Notebook: redesigning a nanobody against a RelE/StbE family toxin

The target is a bacterial RelE/StbE family addiction module toxin, possibly one domain of it.

Target sequence: MIKSFADSETEKIWKGYKSSKLPPEIHKRAFAKLLIINSAEKEDDLRIPPGNKFEHLLGDLKDYYSIRINNQWRIQFKFLNNEAYEVQIVDYH

Starting nanobody sequence: DVQLVESGGGLVQPGGSLRLSCAASGDFDKIASMGWYRQAPGKQRELVATIYNWDVIKYADSVKGRFTISRDNAKNTVYLQMNSLRPEDTAVYYCNAILLSRSGTRNSYWGQGTLVTVSS

Modelled complex:
């Protein structure tokens, strides 16, 4: 279950509001991925489908995970005790 | 206060069709999702179909290709078109809505249920 967002634009997408800062073409797919994160009961749930390209991040982001929206965009988040924190749509160039 | 009003259930022969409706009314800011669950005698309530923000839709595997969920945002109403009905579709169908209150709280609401019976 999603408990917090790291920015207001990600929270807008979750609540069904348009973001002027994020590309309109990713809004629906970003929401679908947020729904997967919200429904996850354990880390392994995030590996399905394989197109999520689920990753545990490294270095300064070692407490964070990501799943793929498309070739350019991912959702970054902490996942602890079946809950997601600091959820953020990020540009992954 | 919030009400969900369901309609459209009934008795139908196998292979037949029904269309369910559920209208949300009352004091809320935004609909986060609306959908349908069903419960057959002696079984747990199960998801049938849900439509979310951004028109993201989920179906139970058992109804894909036969049931279609849609909505009319102007009327705060969700529809379930049920085609190619089978006896195993017999159940009480419940409307569910997740609504965002004006204070930002997400609340879950349920209709009273409408019976669908598929029998010869």

All structures and binding effects described here were computed by models, not measured, and should not be read as experimental results.

Step 1 took the starting nanobody as the parent sequence and made Asn53Ile + Trp54Leu, both in the second CDR loop (binder residues are numbered straight along the chain). In the parent, the Asn53 side chain hydrogen-bonded to the backbone of the target's Trp14 and lay against Gly16 and Phe31. Trp54 hydrogen-bonded to the backbone of Ile13 and covered Gly16, Tyr17, Lys18, His27, Lys28 and Phe31. The pair is predicted to be strongly damaging, and the parent sequence was kept. The model could not place the variant reliably, so its new contacts are unknown. One likely factor is that leucine has no aromatic ring to replace tryptophan's broad contact, though the two mutations were not separated.

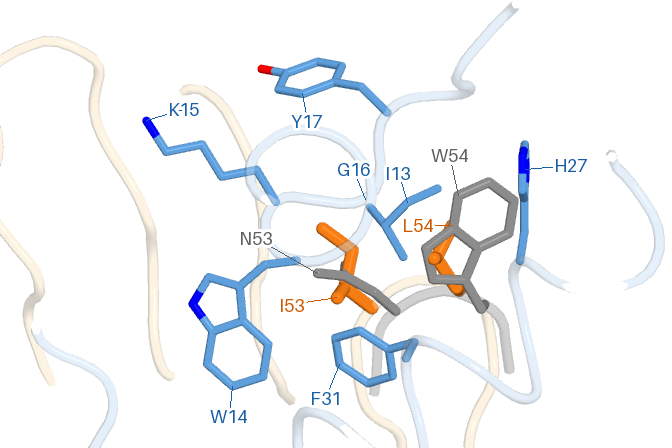
Close-up of Trp54Leu and Asn53Ile laid onto the parent's pose, with the old side chains gray, the new ones orange and target residues including Ile13, Trp14, Tyr17 and Phe31 blue. These views use one predicted model apiece and draw its polar contacts as dashes; the description keeps to bonds found in a majority of the models.

Step 2 tested Tyr52Phe + Asp55Asn in the same loop. Tyr52 rested on Phe31 and Leu35, two greasy residues on a target helix, while Asp55 only grazed Lys28. The double mutant scores far below the parent sequence, which therefore stayed in place. Again no dependable binding arrangement emerged. Asn55 is close in size to aspartate but lacks its negative charge, which may have been useful near the positive Lys28. The contacts do not show why Phe52, which keeps the ring, would hurt, or whether it did.

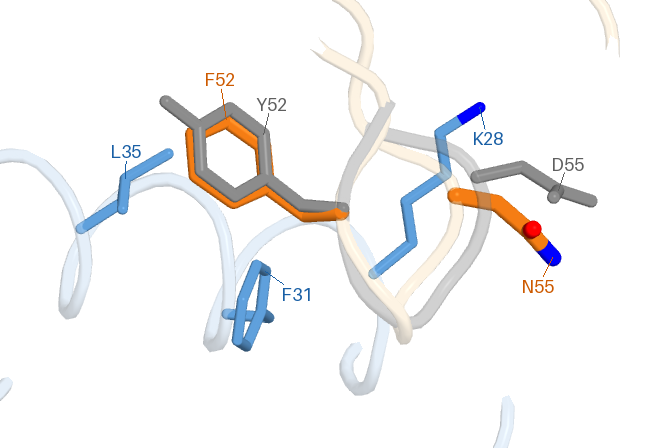
Close-up of Tyr52Phe and Asp55Asn laid onto the parent's pose, with target residues Lys28, Phe31 and Leu35.

Step 3 combined Tyr52Leu with Arg106Tyr, the latter in the third CDR loop. Tyr52 had the same Phe31 and Leu35 contacts as before, and Arg106 made only marginal contact with the target's Trp14. This combination is expected to reduce affinity greatly, so the parent sequence did not change. The predicted complex was too uncertain to read contacts from. Leu52 is greasy but not aromatic, and the missing ring is a possible cause; Tyr106 could also have contributed.

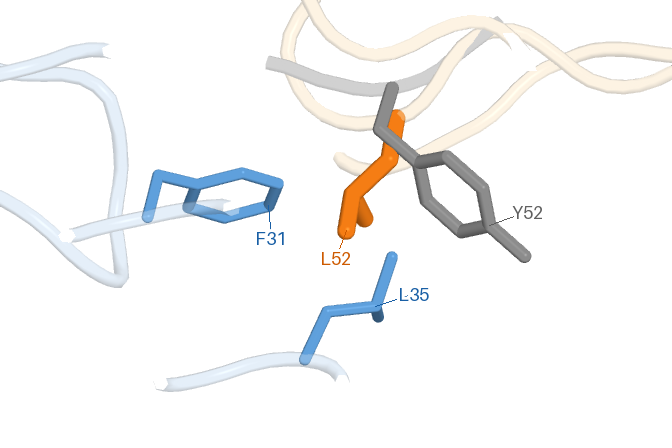
Close-up of Tyr52Leu laid onto the parent's pose, with target residues Phe31 and Leu35.

Step 4 was Asp29Asn + Trp54Tyr. Asp29, in the first CDR loop, hydrogen-bonded to the target's Tyr17, and Trp54 held the wide set of contacts listed in step 1. The predicted effect is negative, plainly but less severely than in the earlier steps, and the parent sequence was retained. This time the contacts could be read. Asn29 scarcely met Tyr17. Tyr54 hydrogen-bonded to the backbone of Tyr17 and touched His27, Lys28 and Phe31, but no longer reached Ile13, Gly16 or Lys18. The bond from Asn53 to Trp14 also disappeared. Tyrosine's smaller, more polar side chain may be a poorer match for this surface than tryptophan.

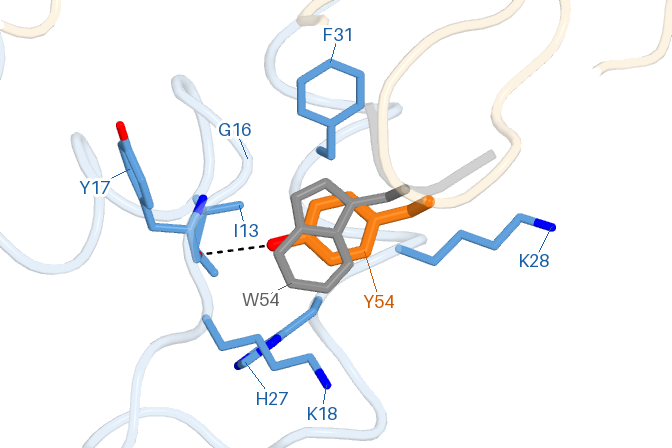
Close-up of Trp54Tyr, with target residues including Ile13, Gly16, Tyr17, Lys28 and Phe31.

Step 5 changed Asp29Met + Ser108Glu. Asp29 still had its hydrogen bond to Tyr17, whereas Ser108, in the third CDR loop, had no lasting contact with the target. The pair is predicted to be beneficial, and the double mutant became the parent sequence. Met29 made only slight contact with Tyr17, and Glu108 made none that lasted. The contacts therefore do not explain the gain, and nothing here shows which mutation produced it. They do suggest that the Asp29 hydrogen bond was not essential.

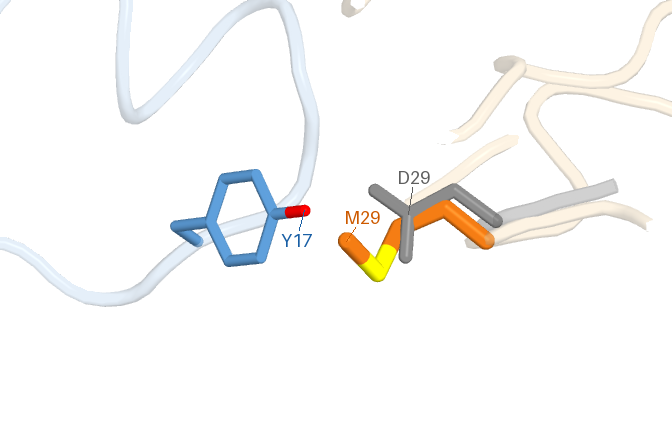
Close-up of Asp29Met, with target residue Tyr17.

Step 6 introduced Tyr52Arg + Leu100Pro into the new parent. Tyr52 lay on Phe31 and Leu35, and Leu100, in the third CDR loop, rested on the target's Lys15. The variant scores far below the parent sequence, which was left unaltered. Its position on the target could not be predicted with confidence. A charged arginine is a poor chemical match for the greasy Phe31 and Leu35, a plausible reason, although the change to Pro100 may have mattered too.

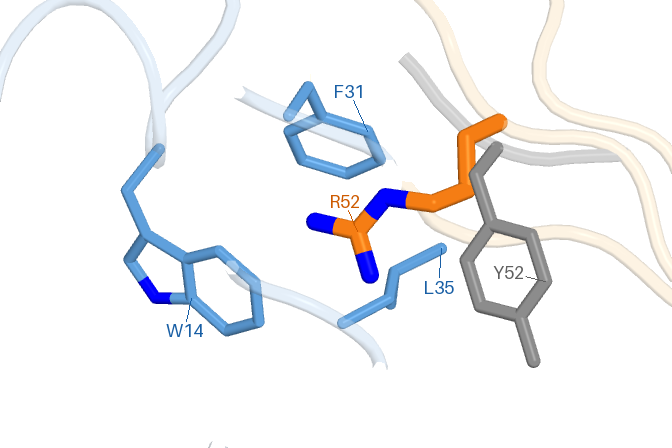
Close-up of Tyr52Arg laid onto the parent's pose, with target residues Trp14, Phe31 and Leu35.

Step 7 made three mutations, Asn53Pro + Trp54Phe + Arg106Leu. Asn53 and Trp54 had the contacts given in step 1, including hydrogen bonds to the backbones of Trp14 and Ile13, and Arg106 now lay against Trp14. The triple mutant is predicted to be advantageous and was adopted as the parent sequence. Pro53 kept Gly16 and Phe31. Phe54 covered Ile13, Gly16, Tyr17, His27, Lys28 and Phe31, without the hydrogen bond. Leu106 just reached Trp14. Elsewhere, the Lys30 side chain gained a hydrogen bond to the backbone of Gly16, Leu100 gained Tyr17, and the backbone of Gly104 bonded to Lys15, while Val56 lost Leu35. Phenylalanine probably works here because it is still a large, greasy ring, but the gain belongs to the trio.

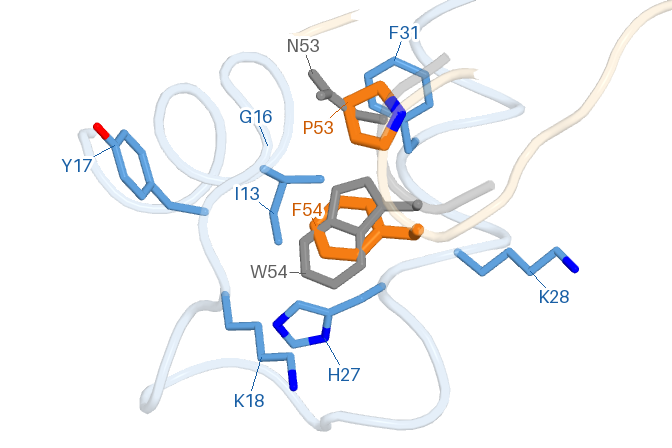
Close-up of Trp54Phe and Asn53Pro, with target residues including Ile13, Gly16, Tyr17, Lys28 and Phe31.

Step 8 tried Pro53Ile + Phe54Trp. Pro53 touched Gly16 and Phe31, and Phe54 covered the six target residues just listed. The pair is predicted to be highly deleterious, and the parent sequence carried on as before. No trustworthy placement was obtained. Tryptophan had already been compatible with this site in the starting nanobody, so Ile53 is the more suspect change. Its branched side chain is bulkier than proline, but the contacts cannot confirm that as the cause.

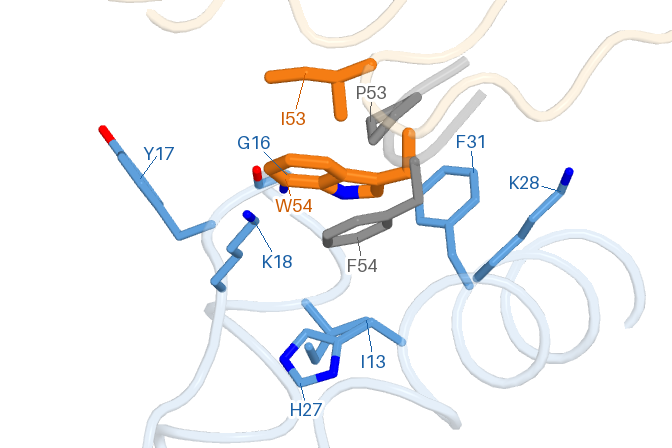
Close-up of Phe54Trp and Pro53Ile laid onto the parent's pose, with target residues including Ile13, Gly16, Tyr17, His27 and Phe31.

Step 9 put Phe54Trp together with Leu100Thr + Thr105Ser. Phe54 had its broad contacts, Leu100 touched Lys15 and Tyr17, and Thr105 had no steady contact. The predicted effect is neutral, so the parent sequence was not replaced. Trp54 recovered the hydrogen bond to the backbone of Ile13 and added Lys18. Thr100 kept Tyr17 but lost Lys15, which Leu106 now touched. Ser105 remained without steady contact. A gain at Trp54 may have been offset by the smaller, more polar Thr100, though the combined result cannot prove it.

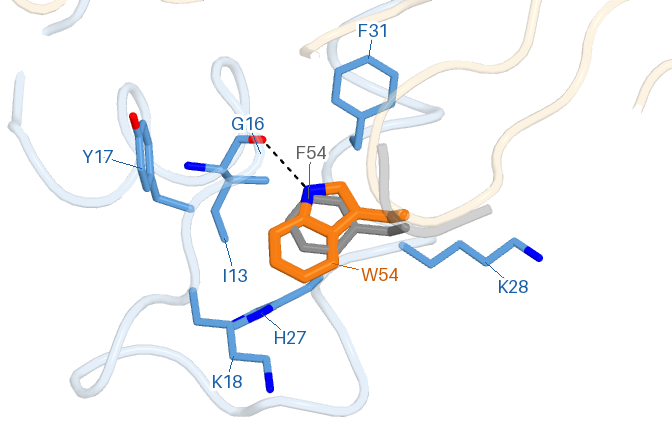
Close-up of Phe54Trp, with target residues including Ile13, Gly16, Tyr17, Lys18 and Phe31.

Step 10 joined Tyr52Trp + Phe54Tyr + Asp55Ser. Tyr52 sat on Phe31 and Leu35, Phe54 spanned Ile13 through Phe31, and Asp55 brushed Lys28. The triple mutant is expected to reduce affinity severely, and the parent sequence was preserved. The model gave no clear picture of the complex. Serine removes the negative charge near Lys28, one possible contributor among three mutations.

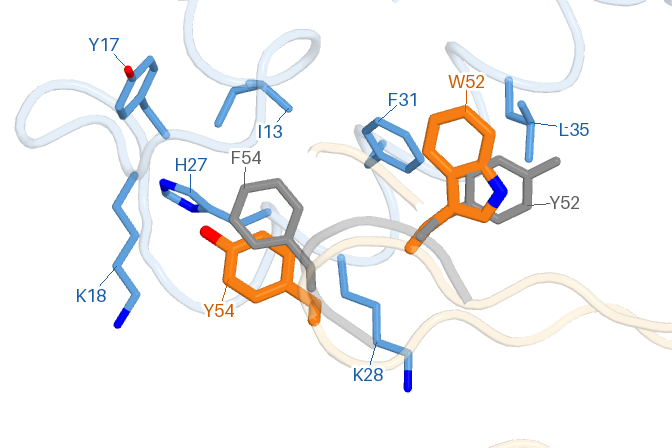
Close-up of Phe54Tyr and Tyr52Trp laid onto the parent's pose, with target residues including Ile13, Tyr17, Lys28, Phe31 and Leu35.

Step 11 examined Tyr52Glu + Phe54Ile, replacing the aromatic residue on Phe31 and Leu35 and the one spread over Ile13, Gly16, Tyr17, His27, Lys28 and Phe31. The effect is predicted to be very damaging; the parent sequence remained the reference. New contacts could not be assigned. Both aromatic rings were lost, and Glu52 would bring a negative charge to a greasy patch, so either mutation could be responsible.

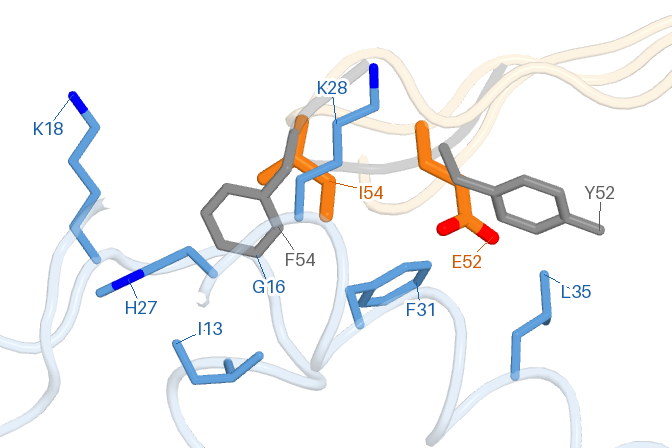
Close-up of Phe54Ile and Tyr52Glu laid onto the parent's pose, with target residues including Ile13, Lys28, Phe31 and Leu35.

Step 12 paired Phe54Tyr with Asp55Leu. Phe54 had its usual wide contact, and Asp55 only skimmed Lys28. The variant scores well below the parent sequence, which went forward unchanged. Its pose was again unreliable. Leu55 cannot supply aspartate's negative charge beside Lys28, which may matter more than the light contact suggests. Tyr54 remains a second candidate.

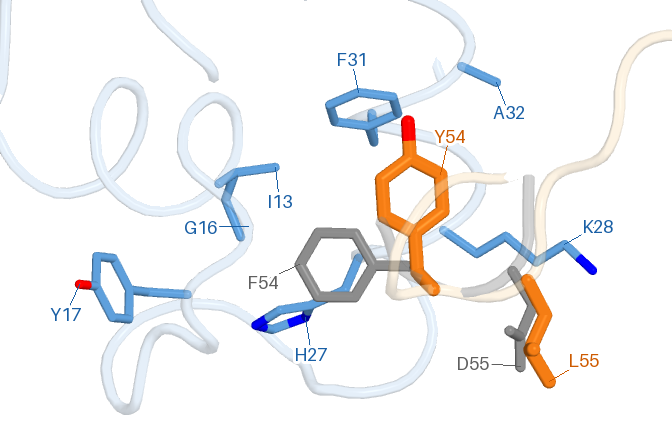
Close-up of Phe54Tyr and Asp55Leu laid onto the parent's pose, with target residues including Ile13, Tyr17, Lys28 and Phe31.

Step 13 consisted of Phe54Trp + Asp55Leu + Gly104Ala. Besides the contacts of Phe54 and Asp55, the parent had a hydrogen bond from the backbone of Gly104 to the target's Lys15. The predicted effect is strongly negative, and the parent sequence was maintained. No firm contacts could be recovered. Trp54 was tolerated in step 9, so suspicion falls on the other two mutations; loss of the charge at position 55 is one plausible explanation.

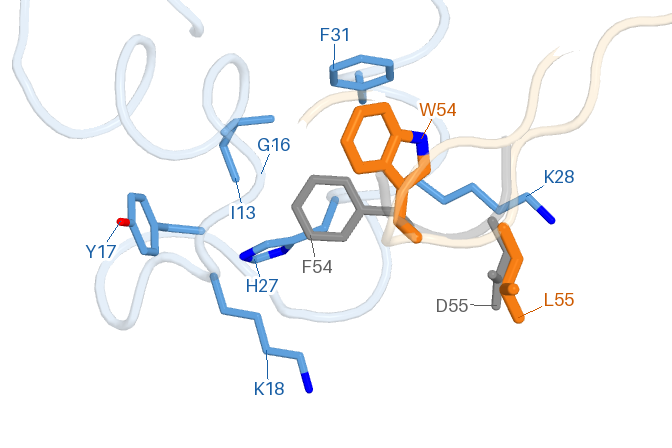
Close-up of Phe54Trp and Asp55Leu laid onto the parent's pose, with target residues including Ile13, Tyr17, Lys28 and Phe31.

Step 14 swapped Pro53Lys + Phe54Leu. Pro53 touched Gly16 and Phe31, next to the broad footprint of Phe54. Together the mutations are predicted to be severely deleterious, leaving the parent sequence in force. The binding mode was not resolved. Leu54 lacks an aromatic ring, as in step 1, and this may be part of the problem; Lys53 also adds charge close to Phe31.

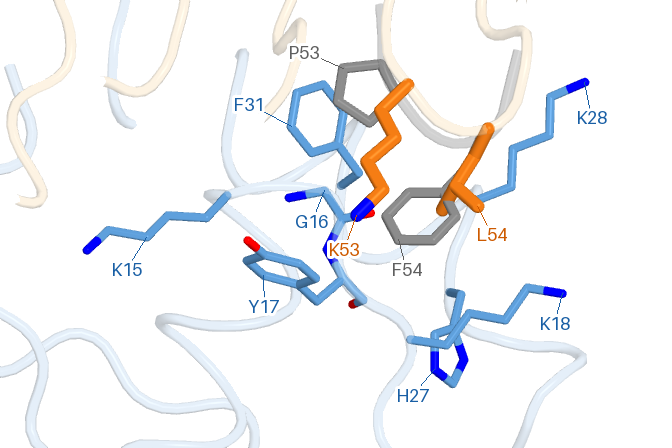
Close-up of Phe54Leu and Pro53Lys laid onto the parent's pose, with target residues including Gly16, Tyr17, Lys28 and Phe31.

Step 15 turned to Lys30Glu + Leu100Asp + Leu106Tyr. The Lys30 side chain, in the first CDR loop, hydrogen-bonded to the backbone of Gly16 and lay on Tyr17. Leu100 touched Lys15 and Tyr17, and Leu106 grazed Trp14. The triple mutant is expected to reduce affinity sharply, and the parent sequence persisted. The predicted arrangement was not dependable. Glu30 reverses the charge of a side chain that was making a hydrogen bond, a likely but unisolated cause.

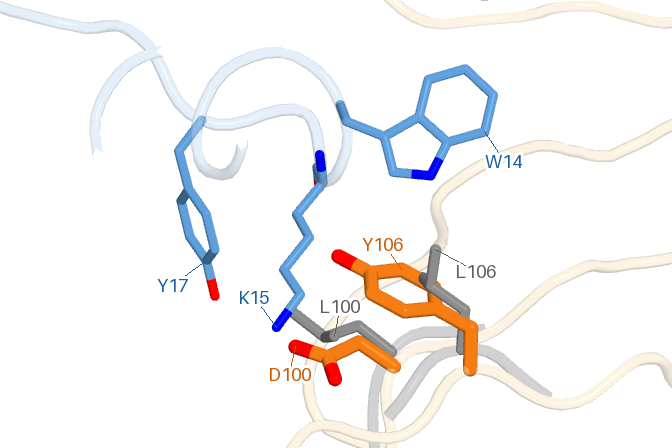
Close-up of Leu106Tyr and Leu100Asp laid onto the parent's pose, with target residues Trp14, Lys15 and Tyr17.

Step 16 was Tyr52Met + Pro53Phe. Tyr52 rested on Phe31 and Leu35, and Pro53 on Gly16 and Phe31. The pair scores far below the parent sequence, which was not altered. Where the variant would sit was unclear. Met52 is greasy but has no ring, so lost aromatic contact is a reasonable guess, with the much larger Phe53 an alternative.

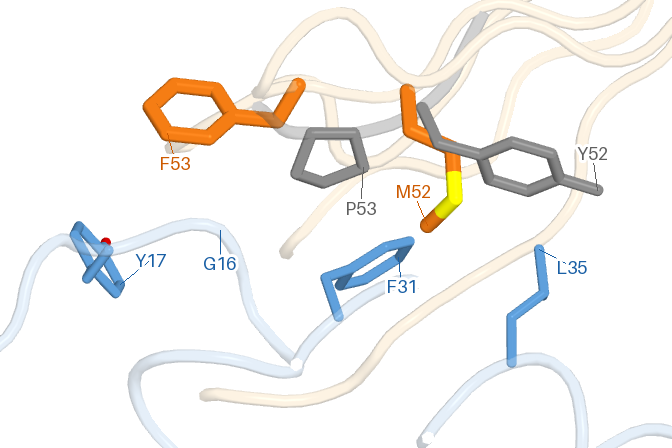
Close-up of Pro53Phe and Tyr52Met laid onto the parent's pose, with target residues Gly16, Tyr17, Phe31 and Leu35.

Step 17 tested Lys30Trp + Leu106Val. Lys30 had its hydrogen bond to the backbone of Gly16 and its contact with Tyr17, while Leu106 made light contact with Trp14. The mutations are predicted to be markedly damaging, and the parent sequence held its place. The nanobody settled differently on the target: Trp30 lay on Lys28, Phe31 and Ala32, and Val106 on Gly16 and Phe31. Tryptophan lacks lysine's positive charge, and losing that polar anchor may have favored the shift.

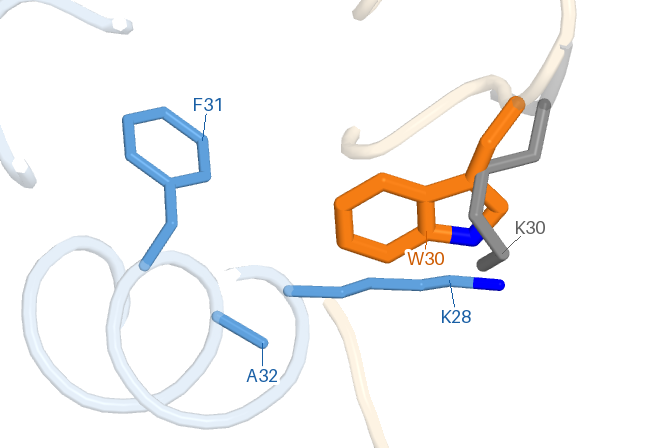
Close-up of Lys30Trp with the old binder laid onto the new pose, showing target residues Lys28, Phe31 and Ala32.

Step 18 brought in Tyr52Val + Leu100Ile. Tyr52 contacted Phe31 and Leu35, and Leu100 contacted Lys15 and Tyr17. The predicted effect is heavily negative, so the parent sequence was carried on. The binding pose moved here too. Val52 touched Trp14, and Ile100 barely met Ser39. Valine is smaller than tyrosine and has no ring, which may have weakened the original hold on the helix.

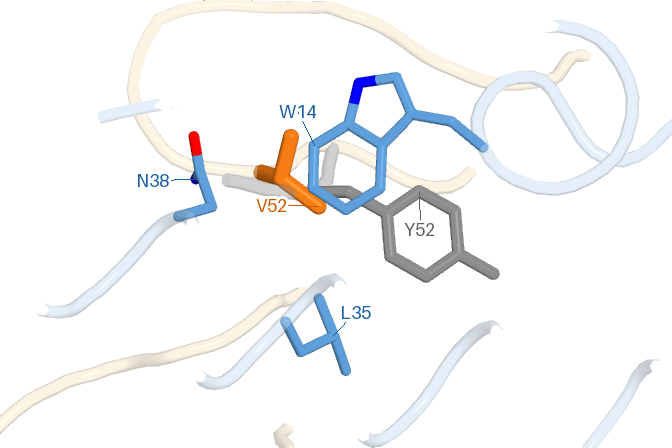
Close-up of Tyr52Val with the old binder laid onto the new pose, showing target residues Trp14, Leu35 and Asn38.

Step 19 made Ala32Trp + Phe54Trp. Ala32, in the first CDR loop, had no steady contact, while Phe54 covered Ile13, Gly16, Tyr17, His27, Lys28 and Phe31. The pair is predicted to enhance affinity and became the parent sequence. The Trp32 side chain hydrogen-bonded to the backbone of Trp14 and lay on Trp14, Lys15 and Phe31. Trp54 regained its bond to the backbone of Ile13 and its contact with Lys18. The hydrogen bond from Lys30 moved from the backbone of Gly16 to that of Lys15. Trp32 probably helped by adding a large aromatic surface where alanine had offered little, since Trp54 had brought no overall gain in step 9's different combination.

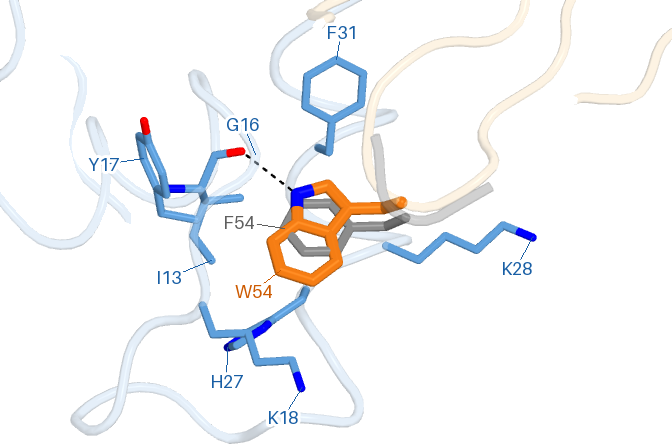
Close-up of Phe54Trp, with target residues including Ile13, Gly16, Tyr17, Lys18 and Phe31.

The design from step 19 is the overall best, and it scores far above the starting nanobody. It differs by Asp29Met, Ala32Trp, Asn53Pro, Arg106Leu and Ser108Glu, with position 54 back to its original tryptophan.

Final nanobody sequence: DVQLVESGGGLVQPGGSLRLSCAASGDFMKIWSMGWYRQAPGKQRELVATIYPWDVIKYADSVKGRFTISRDNAKNTVYLQMNSLRPEDTAVYYCNAILLSRSGTLNEYWGQGTLVTVSS

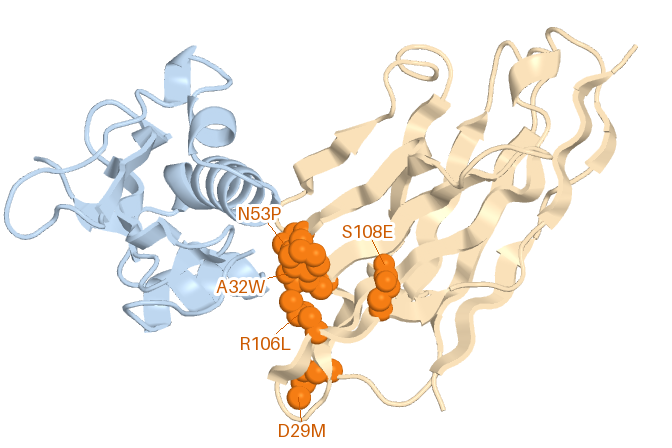
The whole final complex, with the target pale blue, the binder pale orange and the side chains that differ from the start shown as orange spheres.

For this target, the predictions favor a nanobody that places aromatic side chains over the surface formed by Ile13 to Lys18 and the helix residues His27, Lys28, Phe31 and Leu35. Position 54 is central. It needs a large aromatic side chain: tryptophan and phenylalanine both appeared in favorable designs, while leucine, isoleucine and tyrosine appeared only in losing combinations. Trp32 seems a valuable second aromatic contact, although it was tested only alongside Trp54.

Tyr52 is best left alone. All seven replacements tried there came in strongly unfavorable combinations, including the aromatic phenylalanine and tryptophan, so a ring by itself may not be enough. Asp55 also deserves caution: asparagine, serine and leucine all removed its negative charge, and every combination containing them fared badly. Proline suits position 53 in the winning designs, whereas isoleucine, lysine and phenylalanine appeared there only in failures. Lys30 is worth keeping for its hydrogen bond to the target's backbone, as neither glutamate nor tryptophan came through well.

In the third CDR loop, Leu100 and the backbone of Gly104 support the contact with Lys15. Leu100 is a sensible default, with threonine tolerated in one combination, and Gly104 is best kept until alanine is tested alone. Leu106 accompanied a gain, but its own share is unknown. The same is true of Met29 and Glu108, whose benefit the contacts do not explain. The main things to avoid are charged or non-aromatic replacements at positions 52 and 54, and loss of the negative charge at 55. Because nearly all these mutations were tested in groups, single changes would be the clearest next check.